Design review of a nanobody against a Cystobacterineae serine/threonine protein kinase

The target is a serine/threonine protein kinase from Cystobacterineae, or possibly one domain of it.

Target sequence: MRIIKRSLLCLCGALLLTTSFGCPATGAGRVALRPDGTPGPEECPEEALKAMRYLRLSVGDSALATLDVNQTDTSPITLYDGPVESMLDEDLGPLESPTRLYGRVWTGGSQVVIRYYAAHPPGGDKVPICAVARLAKGQLKKLPGSKPGMAILEFSVAGVYTVNEFR

Starting nanobody, numbered sequentially along the chain: EVQLVESGGGQVETGGSLRLSCQASGSDVRITHMAWFRQRPGKEREFVATIIVRRGRITYGSSVKGRFTISRDNAKSTVYLQMNSLKPEDTAVYYCYAAGISGISWGQGTQVTVSS

The predicted pose of the binder on its target:
Amino acid sequence: MRIIKRSLLCLCGALLLTTSFGCPATGAGRVALRPDGTPGPEECPEEALKAMRYLRLSVGDSALATLDVNQTDTSPITLYDGPVESMLDEDLGPLESPTRLYGRVWTGGSQVVIRYYAAHPPGGDKVPICAVARLAKGQLKKLPGSKPGMAILEFSVAGVYTVNEFR
Amino acid sequence: EVQLVESGGGQVETGGSLRLSCQASGSDVRITHMAWFRQRPGKEREFVATIIVRRGRITYGSSVKGRFTISRDNAKSTVYLQMNSLKPEDTAVYYCYAAGISGISWGQGTQVTVSS
């Protein structure tokens, strides 16, 4: 068994690389997927929790946001897996509209999931946060015509909710 | 939660005008986003116009741009759709919708019929 350390190191290396690479090294929004294609649990980084406490951005603070700053003349909108930039249409606690939100989109599940990891207030520094997009009672539904890696949404807006973890 | 009542539909000749109104009411009427959609005979519901109140952002569907104007009376939680230069292909049921942090609601629809 000790002589197979090189094989176990390769497996441990591959496993460690995937866990280390997939979870912490690639930054926010890289997370293991559930069998249904939605992103699995993810901790809010301590850096973000500290920043939100300092700013007095409380868990449960909410505001309406435009989901994609690059799709301003269209509805429905199309979102793709990967990075997204949204814009606050209202103040999110102390974060004034128009604050830009940086997040990631997952389209693989039955509904679209968006997690936000940073905010950039006008004239200020980018700050780490944790927030999610959803409508009041639920979830961002995909319209017919959606494909793997791509989702069509009826509405260009959603509620953004401050969280202390991603479930 | 939010209730929407459309009005102002009816019949009009080609080239005519109509003004639709949509009033929102309910326990929490802080509406940030209001829009008009329509469903033409035999077609899926399609986007017409939207207004994001705080930012003053207005967007139109390509088939109505330049002819229709969306506006809002913030004090009354009411949105309007001024429809000018109407064409037979504008014949549809027009639906209002409103979105806020408390959810999204649809109106019941108002018929607009444009005769040749």
């Amino acid at each position: 068994m000790r002589i197979i350390k090189r094989s176990l190191l390769c497996l441990c290396g591959a496993l460690l690389l995937t866990t280390s690479f997939g979870c912490p090294a690639t930054g926010a929004g890289r997370v293991a997927l559930r069998p249904d294609g939605t992103p699995g649990p993810e901790e809010c980084p301590e850096e973000a929790l500290k920043a939100m406490r300092y700013l007095r951005l409380s868990v449960g603070d909410s505001a309406l946001a435009t989901l994609d700053v690059n799709q301003t003349d269209t509805s429905p909108i199309t979102l793709y897996d990967g990075p997204v930039e949204s814009m606050l249409d209202e103040d999110l606690g102390p974060l004034e509209s128009p604050t830009r939100l940086y997040g990631r989109v997952w389209t693989g599940g039955s509904q679209v999931v968006i997690r936000y990891y940073a905010a950039h207030p006008p004239g200020g520094d980018k700050v780490p946060i944790c927030a999610v997009a959803r409508l009041a009672k639920g979830q961002l539904k995909k319209l017919p015509g959606s494909k793997p890696g791509m989702a069509i949404l009826e509405f260009s807006v959603a509620g953004v909710y401050t969280v202390n973890e991603f479930r | 939660e939010v209730q929407l009542v459309e009005s102002g539909g009816g019949q009009v000749e080609t080239g005519g005008s109509l003004r639709l109104s949509c009033q929102a009411s309910g326990s929490d009427v802080r509406i940030t986003h209001m829009a008009w959609f329509r469903q033409r005979p035999g077609k899926e519901r399609e986007f017409v116009a939207t207004i994001i109140v705080r930012r003053g952002r207005i967007t139109y569907g390509s088939s109505v741009k330049g002819r229709f104007t969306i506006s809002r009376d913030n004090a009354k939680s009411t949105v309007y759709l001024q429809m000018n230069s109407l064409k037979p292909e504008d014949t549809a049921v027009y639906y209002c919708y409103a979105a806020g942090i408390s959810g999204i609601s649809w109106g019941q629809g108002t018929q607009v019929t444009v005769s040749s």

All structures and binding outcomes described here are computed, not measured.

Variant 1 combines T32E, R55Y and Y97D, which are predicted to make the binder less sticky than the starting design, the initial reference. In that design, binder T32 hydrogen-bonds to target E90, R55 forms a salt bridge with target D89, and Y97 rests against target F155. The variant has no reliable pose, but adding acids and removing a base plausibly suits this acidic surface poorly.

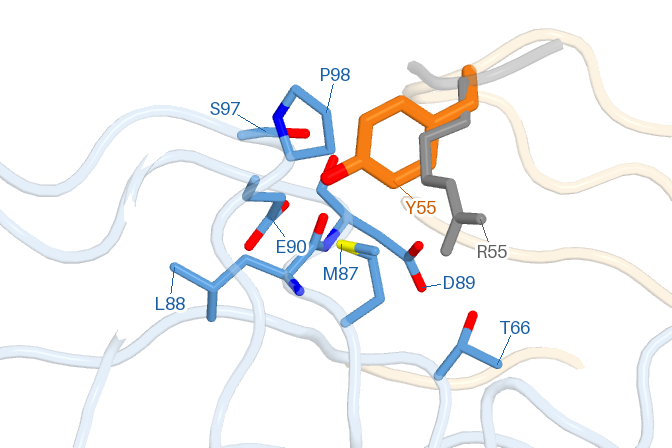
R55Y overlaid on the reference pose, with the old side chain gray, the new one orange and target residues including M87, D89 and E90 blue. Only one of the repeated predictions is pictured each time, with dashes for its possible hydrogen bonds; the text counts only contacts that most of the models share.

After I52P, R54G and I101V, variant 2 is expected to lose affinity relative to the reference. Binder I52 originally lies against target D89, R54 pairs with target D91, and I101 covers target S62, A63 and Y161. The new contacts are uncertain, though lost charge, reduced bulk or a proline-distorted CDR2 could each contribute.

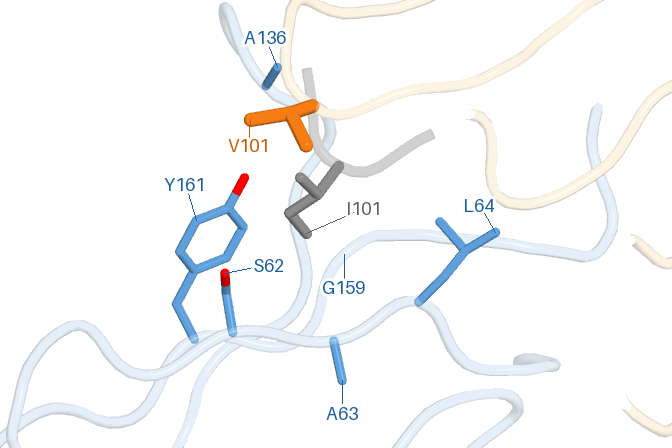
I101V overlaid on the reference pose, near target S62, A63 and Y161.

Variant 3, with T32I, R57G and Y97F, is predicted to perform worse against the target than the reference. It cannot be placed with confidence. Isoleucine lacks threonine's hydroxyl for bonding to target E90, and glycine removes the arginine side chain that engages target T72, so missing polar contacts are a possible cause.

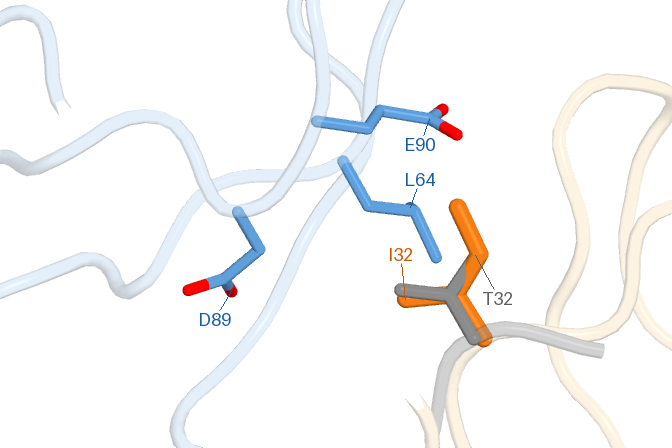
T32I beside target L64, D89 and E90.

Swapped into the reference, T32F, R57Y and I104V impair predicted binding in variant 4. Aromatic rings replace the binder's partners for target E90 and T72, while valine shortens a side chain that reaches target L135 and F155. Without a dependable pose, the damaging change remains unknown.

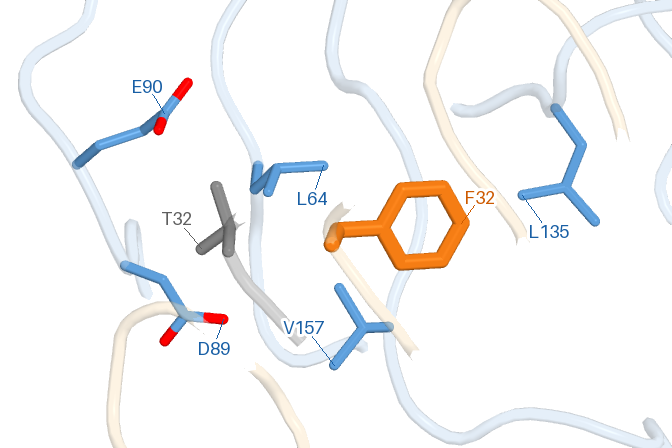
T32F with target L64, D89, E90 and V157.

In variant 5, T32Y, Y97L and S102G leave the binder less sticky in the prediction. Binder S102 only grazes target A136, so crowding near target L64 and E90, or losing the ring against target F155, seems a likelier cause. The modelled pose is too uncertain to check either idea.

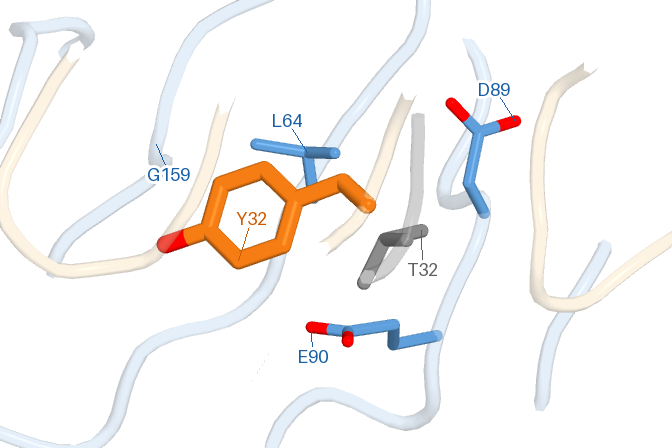
T32Y overlaid on the reference pose, near target L64, D89 and E90.

With I52R, Y97V and S102N, variant 6 shows a loss in computed affinity. An arginine near target D89 might look complementary, but it replaces an existing packing contact and arrives with a much smaller partner for target F155. No trustworthy pose emerges to distinguish these effects.

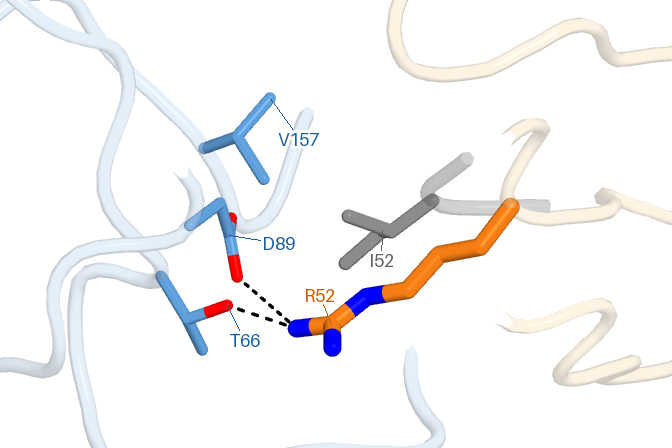
I52R with target T66, D89 and V157.

Variant 7 carries R55Q and I104S and is predicted to fare worse than the reference. Glutamine cannot keep the salt bridge to target D89, and serine offers little nonpolar surface to target L135 and F155. Either could matter, although the variant's placement is unresolved.

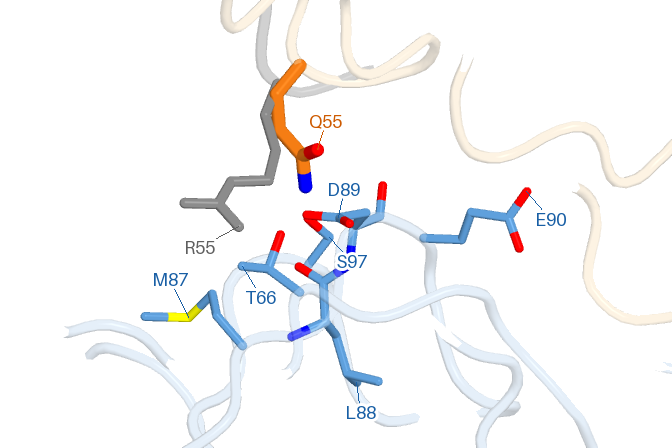
R55Q overlaid on the reference pose, near target M87, D89 and E90.

Introducing R54M and I101A weakens modelled binding in variant 8. The pair removes the charge facing target D91 and most of the side chain lying across target S62, A63 and Y161. These are plausible costs, but the new contacts cannot be assigned. The starting design remains the reference.

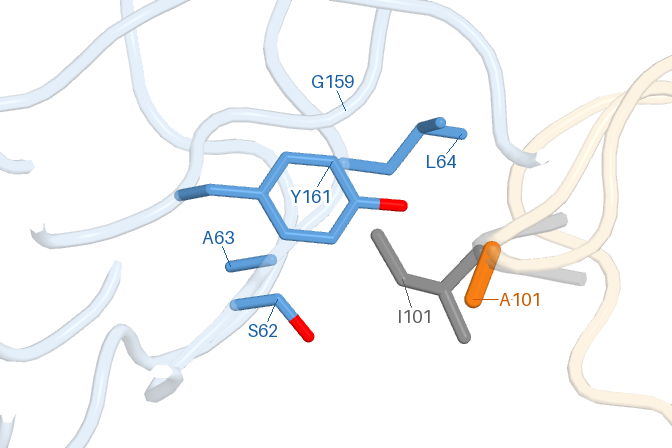
I101A overlaid on the reference pose, near target S62, A63 and Y161.

In variant 9, R54K alone is predicted to make the binder stickier. Lysine keeps the salt bridge that arginine makes with target D91, and binder framework residue F37 gains a contact with target S75. The shorter base may let the binder settle differently, but the local contacts do not explain the gain. This variant becomes the reference.

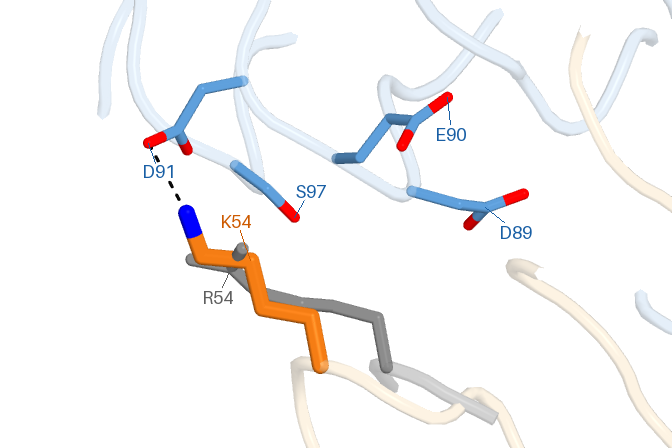
R54K among target D89, E90, D91 and S97.

After T32S, G100T and I101L, variant 10 is expected to gain affinity over the reference. Binder S32 keeps the hydrogen bond to target E90 while giving up threonine's packing against target L64 and D89. Binder L101 stays on target S62 and A63 and trades G159 and Y161 for L64, which binder T100, like the glycine before it, only brushes. The salt bridge from binder R30 to target E90 is lost. Keeping a small hydroxyl residue and a bulky aliphatic one may allow a better fit, but no single mutation can be credited. All three carry forward.

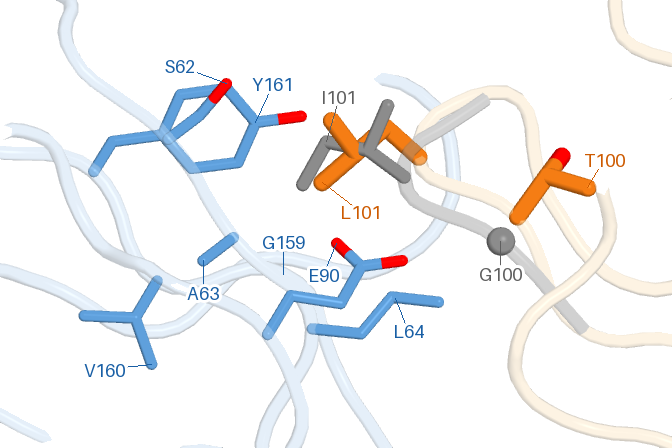
I101L and G100T with target S62, A63, L64 and Y161.

Variant 11, with G103S and I104Q, is predicted to perform far worse than the reference. Binder Q104 retains isoleucine's contact with target F155 and adds target Q139, while binder S103 stays marginal to the interface. Elsewhere, binder R55 leaves target M87, and S32 and F47 gain contacts with target L64 and S75, respectively. An amide brought into the interface without a hydrogen bond to the target may be costly, though the contacts hardly account for so large a drop.

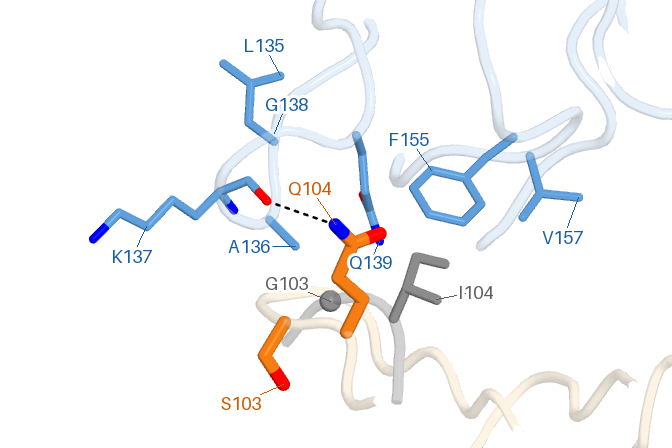
I104Q and G103S with target L135, A136, Q139 and F155.

Placed in the reference, H33M, R55N and A99M boost predicted binding in variant 12. Where binder A99 scarcely reaches the target, methionine lies against target L64, L135 and A158. Binder position 33 moves from target V157 to F155, and N55 hydrogen-bonds to target D89 in place of arginine's salt bridge and wider contacts. The pose shifts, restoring the salt bridge between binder R30 and target E90. Better coverage of nonpolar surface may outweigh the lost arginine, although the effects are not separable. This is the new reference.

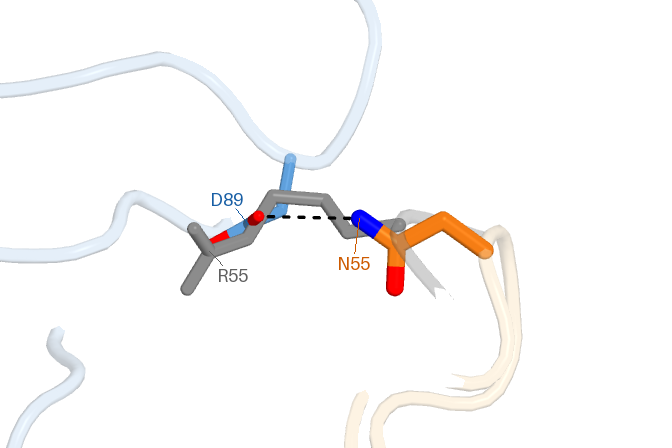
R55N beside target D89, with the previous binder overlaid on the new pose.

In variant 13, R30L, N55Q and Y97F are predicted to render the binder much less sticky. Binder L30 loses the salt bridge to target E90 and finds no stable replacement. Binder Q55 touches target D89 without asparagine's hydrogen bond, and binder R57 loses its bond to the target T72 backbone. Since binder F97 still meets target F155, the lost polar interactions are the likelier explanation.

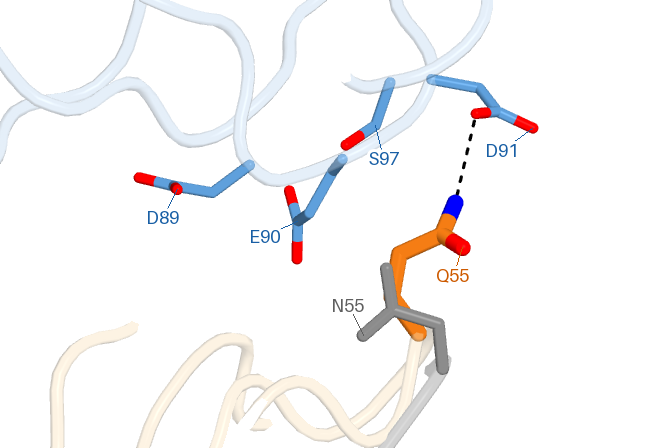
N55Q near target D89, E90 and D91, with the previous binder overlaid on the new pose.

After L101P, variant 14 shows a large loss in computed affinity. Binder L101 sits against target S62 and A63 and makes a backbone hydrogen bond to target Y161, whereas proline only skims S62 and Y161. Proline has no backbone NH and restricts loop geometry, so this mutation probably disrupts side-chain packing and main-chain pairing together.

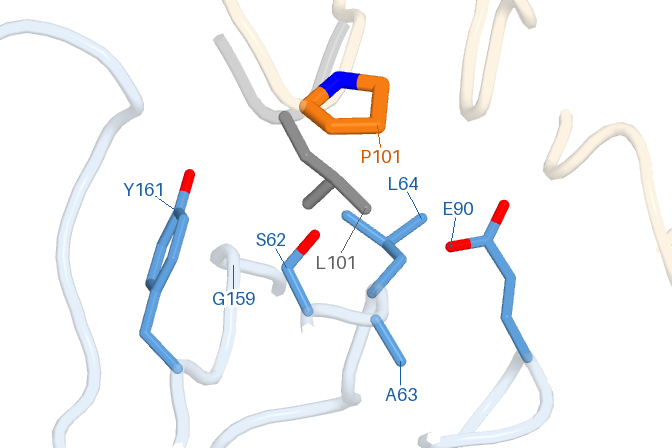
L101P with target S62, A63, L64 and Y161.

Against the target, variant 15, with R57T alone, is predicted to do far worse than the reference. Here binder R57 hydrogen-bonds to target T66 and the T72 backbone and forms a salt bridge with target D89. Threonine makes no lasting contact. Arginine's reach and charged, hydrogen-donating tip appear to be what links these parts of the target.

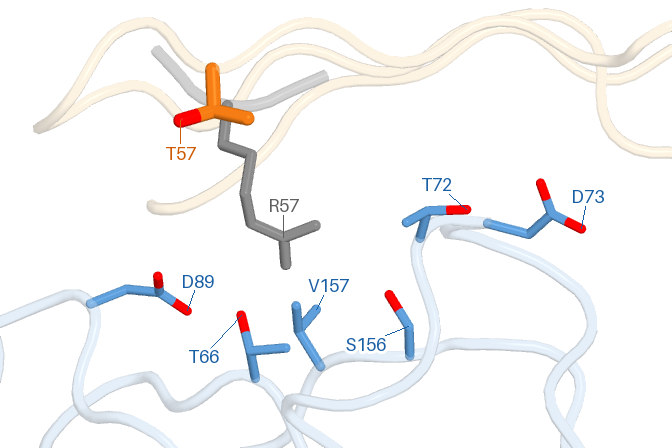
R57T with target T66, T72, D73 and D89.

Swapping in R30S, S32D and T50Y impairs modelled binding in variant 16. Binder S30 gives up the salt bridge to target E90, and D32 puts a negative charge beside that same glutamate where serine had a hydrogen bond. Binder Y50 gains a contact with target V157 that threonine lacks, apparently too little to offset the electrostatic cost. Variant 12 remains the reference.

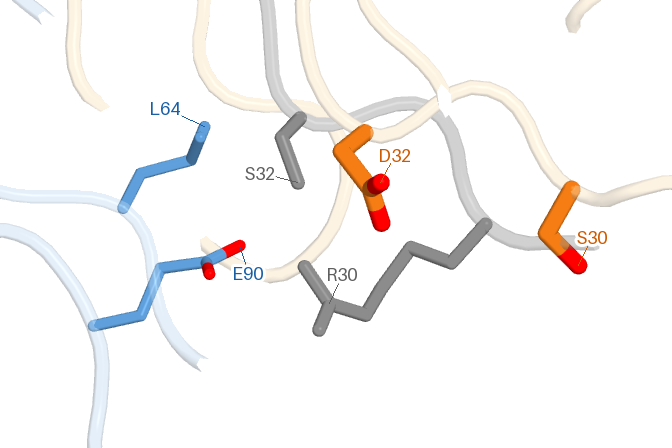
S32D and R30S beside target L64 and E90.

In variant 17, G103S and I104Q are predicted to make the binder stickier. In this reference, binder I104 only grazes target A136, while glutamine lies against target L135 and hydrogen-bonds to its backbone. Binder position 103 remains peripheral, M33 gains target V157, and M99 loses target L64. The same pair is strongly unfavorable in variant 11, where isoleucine has a packing role and glutamine finds no such bond. The intervening pose shift plausibly leaves less to lose and gives the amide a partner. Both mutations are kept.

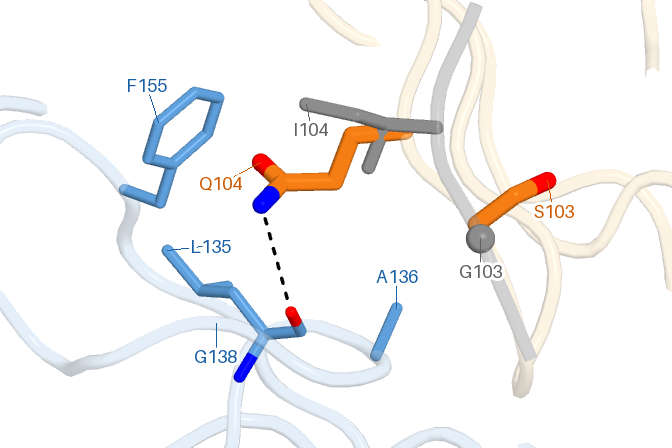
I104Q and G103S with target L135, A136, G138 and F155.

Variant 17 is the best design overall, with a confidently modelled interface and far better predicted binding than the start. It carries T32S, H33M, R54K, R55N, A99M, G100T, I101L, G103S and I104Q.

Final sequence: EVQLVESGGGQVETGGSLRLSCQASGSDVRISMMAWFRQRPGKEREFVATIIVKNGRITYGSSVKGRFTISRDNAKSTVYLQMNSLKPEDTAVYYCYAMTLSSQSWGQGTQVTVSS

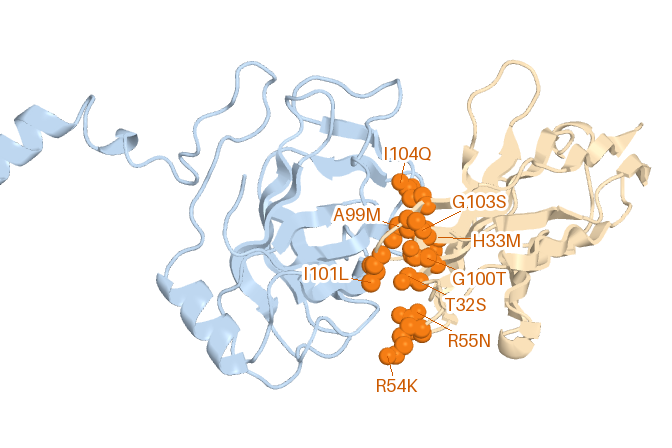
The final complex, with the target pale blue, the binder pale orange and side chains that differ from the start as orange spheres.

For this target, the predictions favor bases and hydrogen-bond donors facing its acidic D89 to D91 loop. The clearest case is binder R57, which connects target D89 with T66 and T72. Binder R30 and a small hydroxyl residue at 32 serve target E90, and N55 serves target D89, though the evidence for these comes from combined mutations. Lysine is preferred to arginine at binder position 54, even though it ends up against target E90 without its earlier salt bridge to D91.

Over the neighboring surface, the predictions favor nonpolar bulk. Binder L101 covers target S62 and A63 with its backbone bonded to Y161, binder M99 meets target L135, and binder M33, F37, Y97 and W106 gather around target F155. The framework adds salt bridges from binder R45 to target E154 and from binder K65 to target D73. Glutamine at binder position 104, tested alongside S103, is favored only in the setting where it bonds to the target L135 backbone.

The predictions argue against proline at binder position 101 and a short side chain at 57. More tentatively, they disfavor acidic or bulky residues at 32, removing the positive charge at 30 or 54, and replacing Y97. Once the pose shifts, a previously rejected mutation can be worth testing again.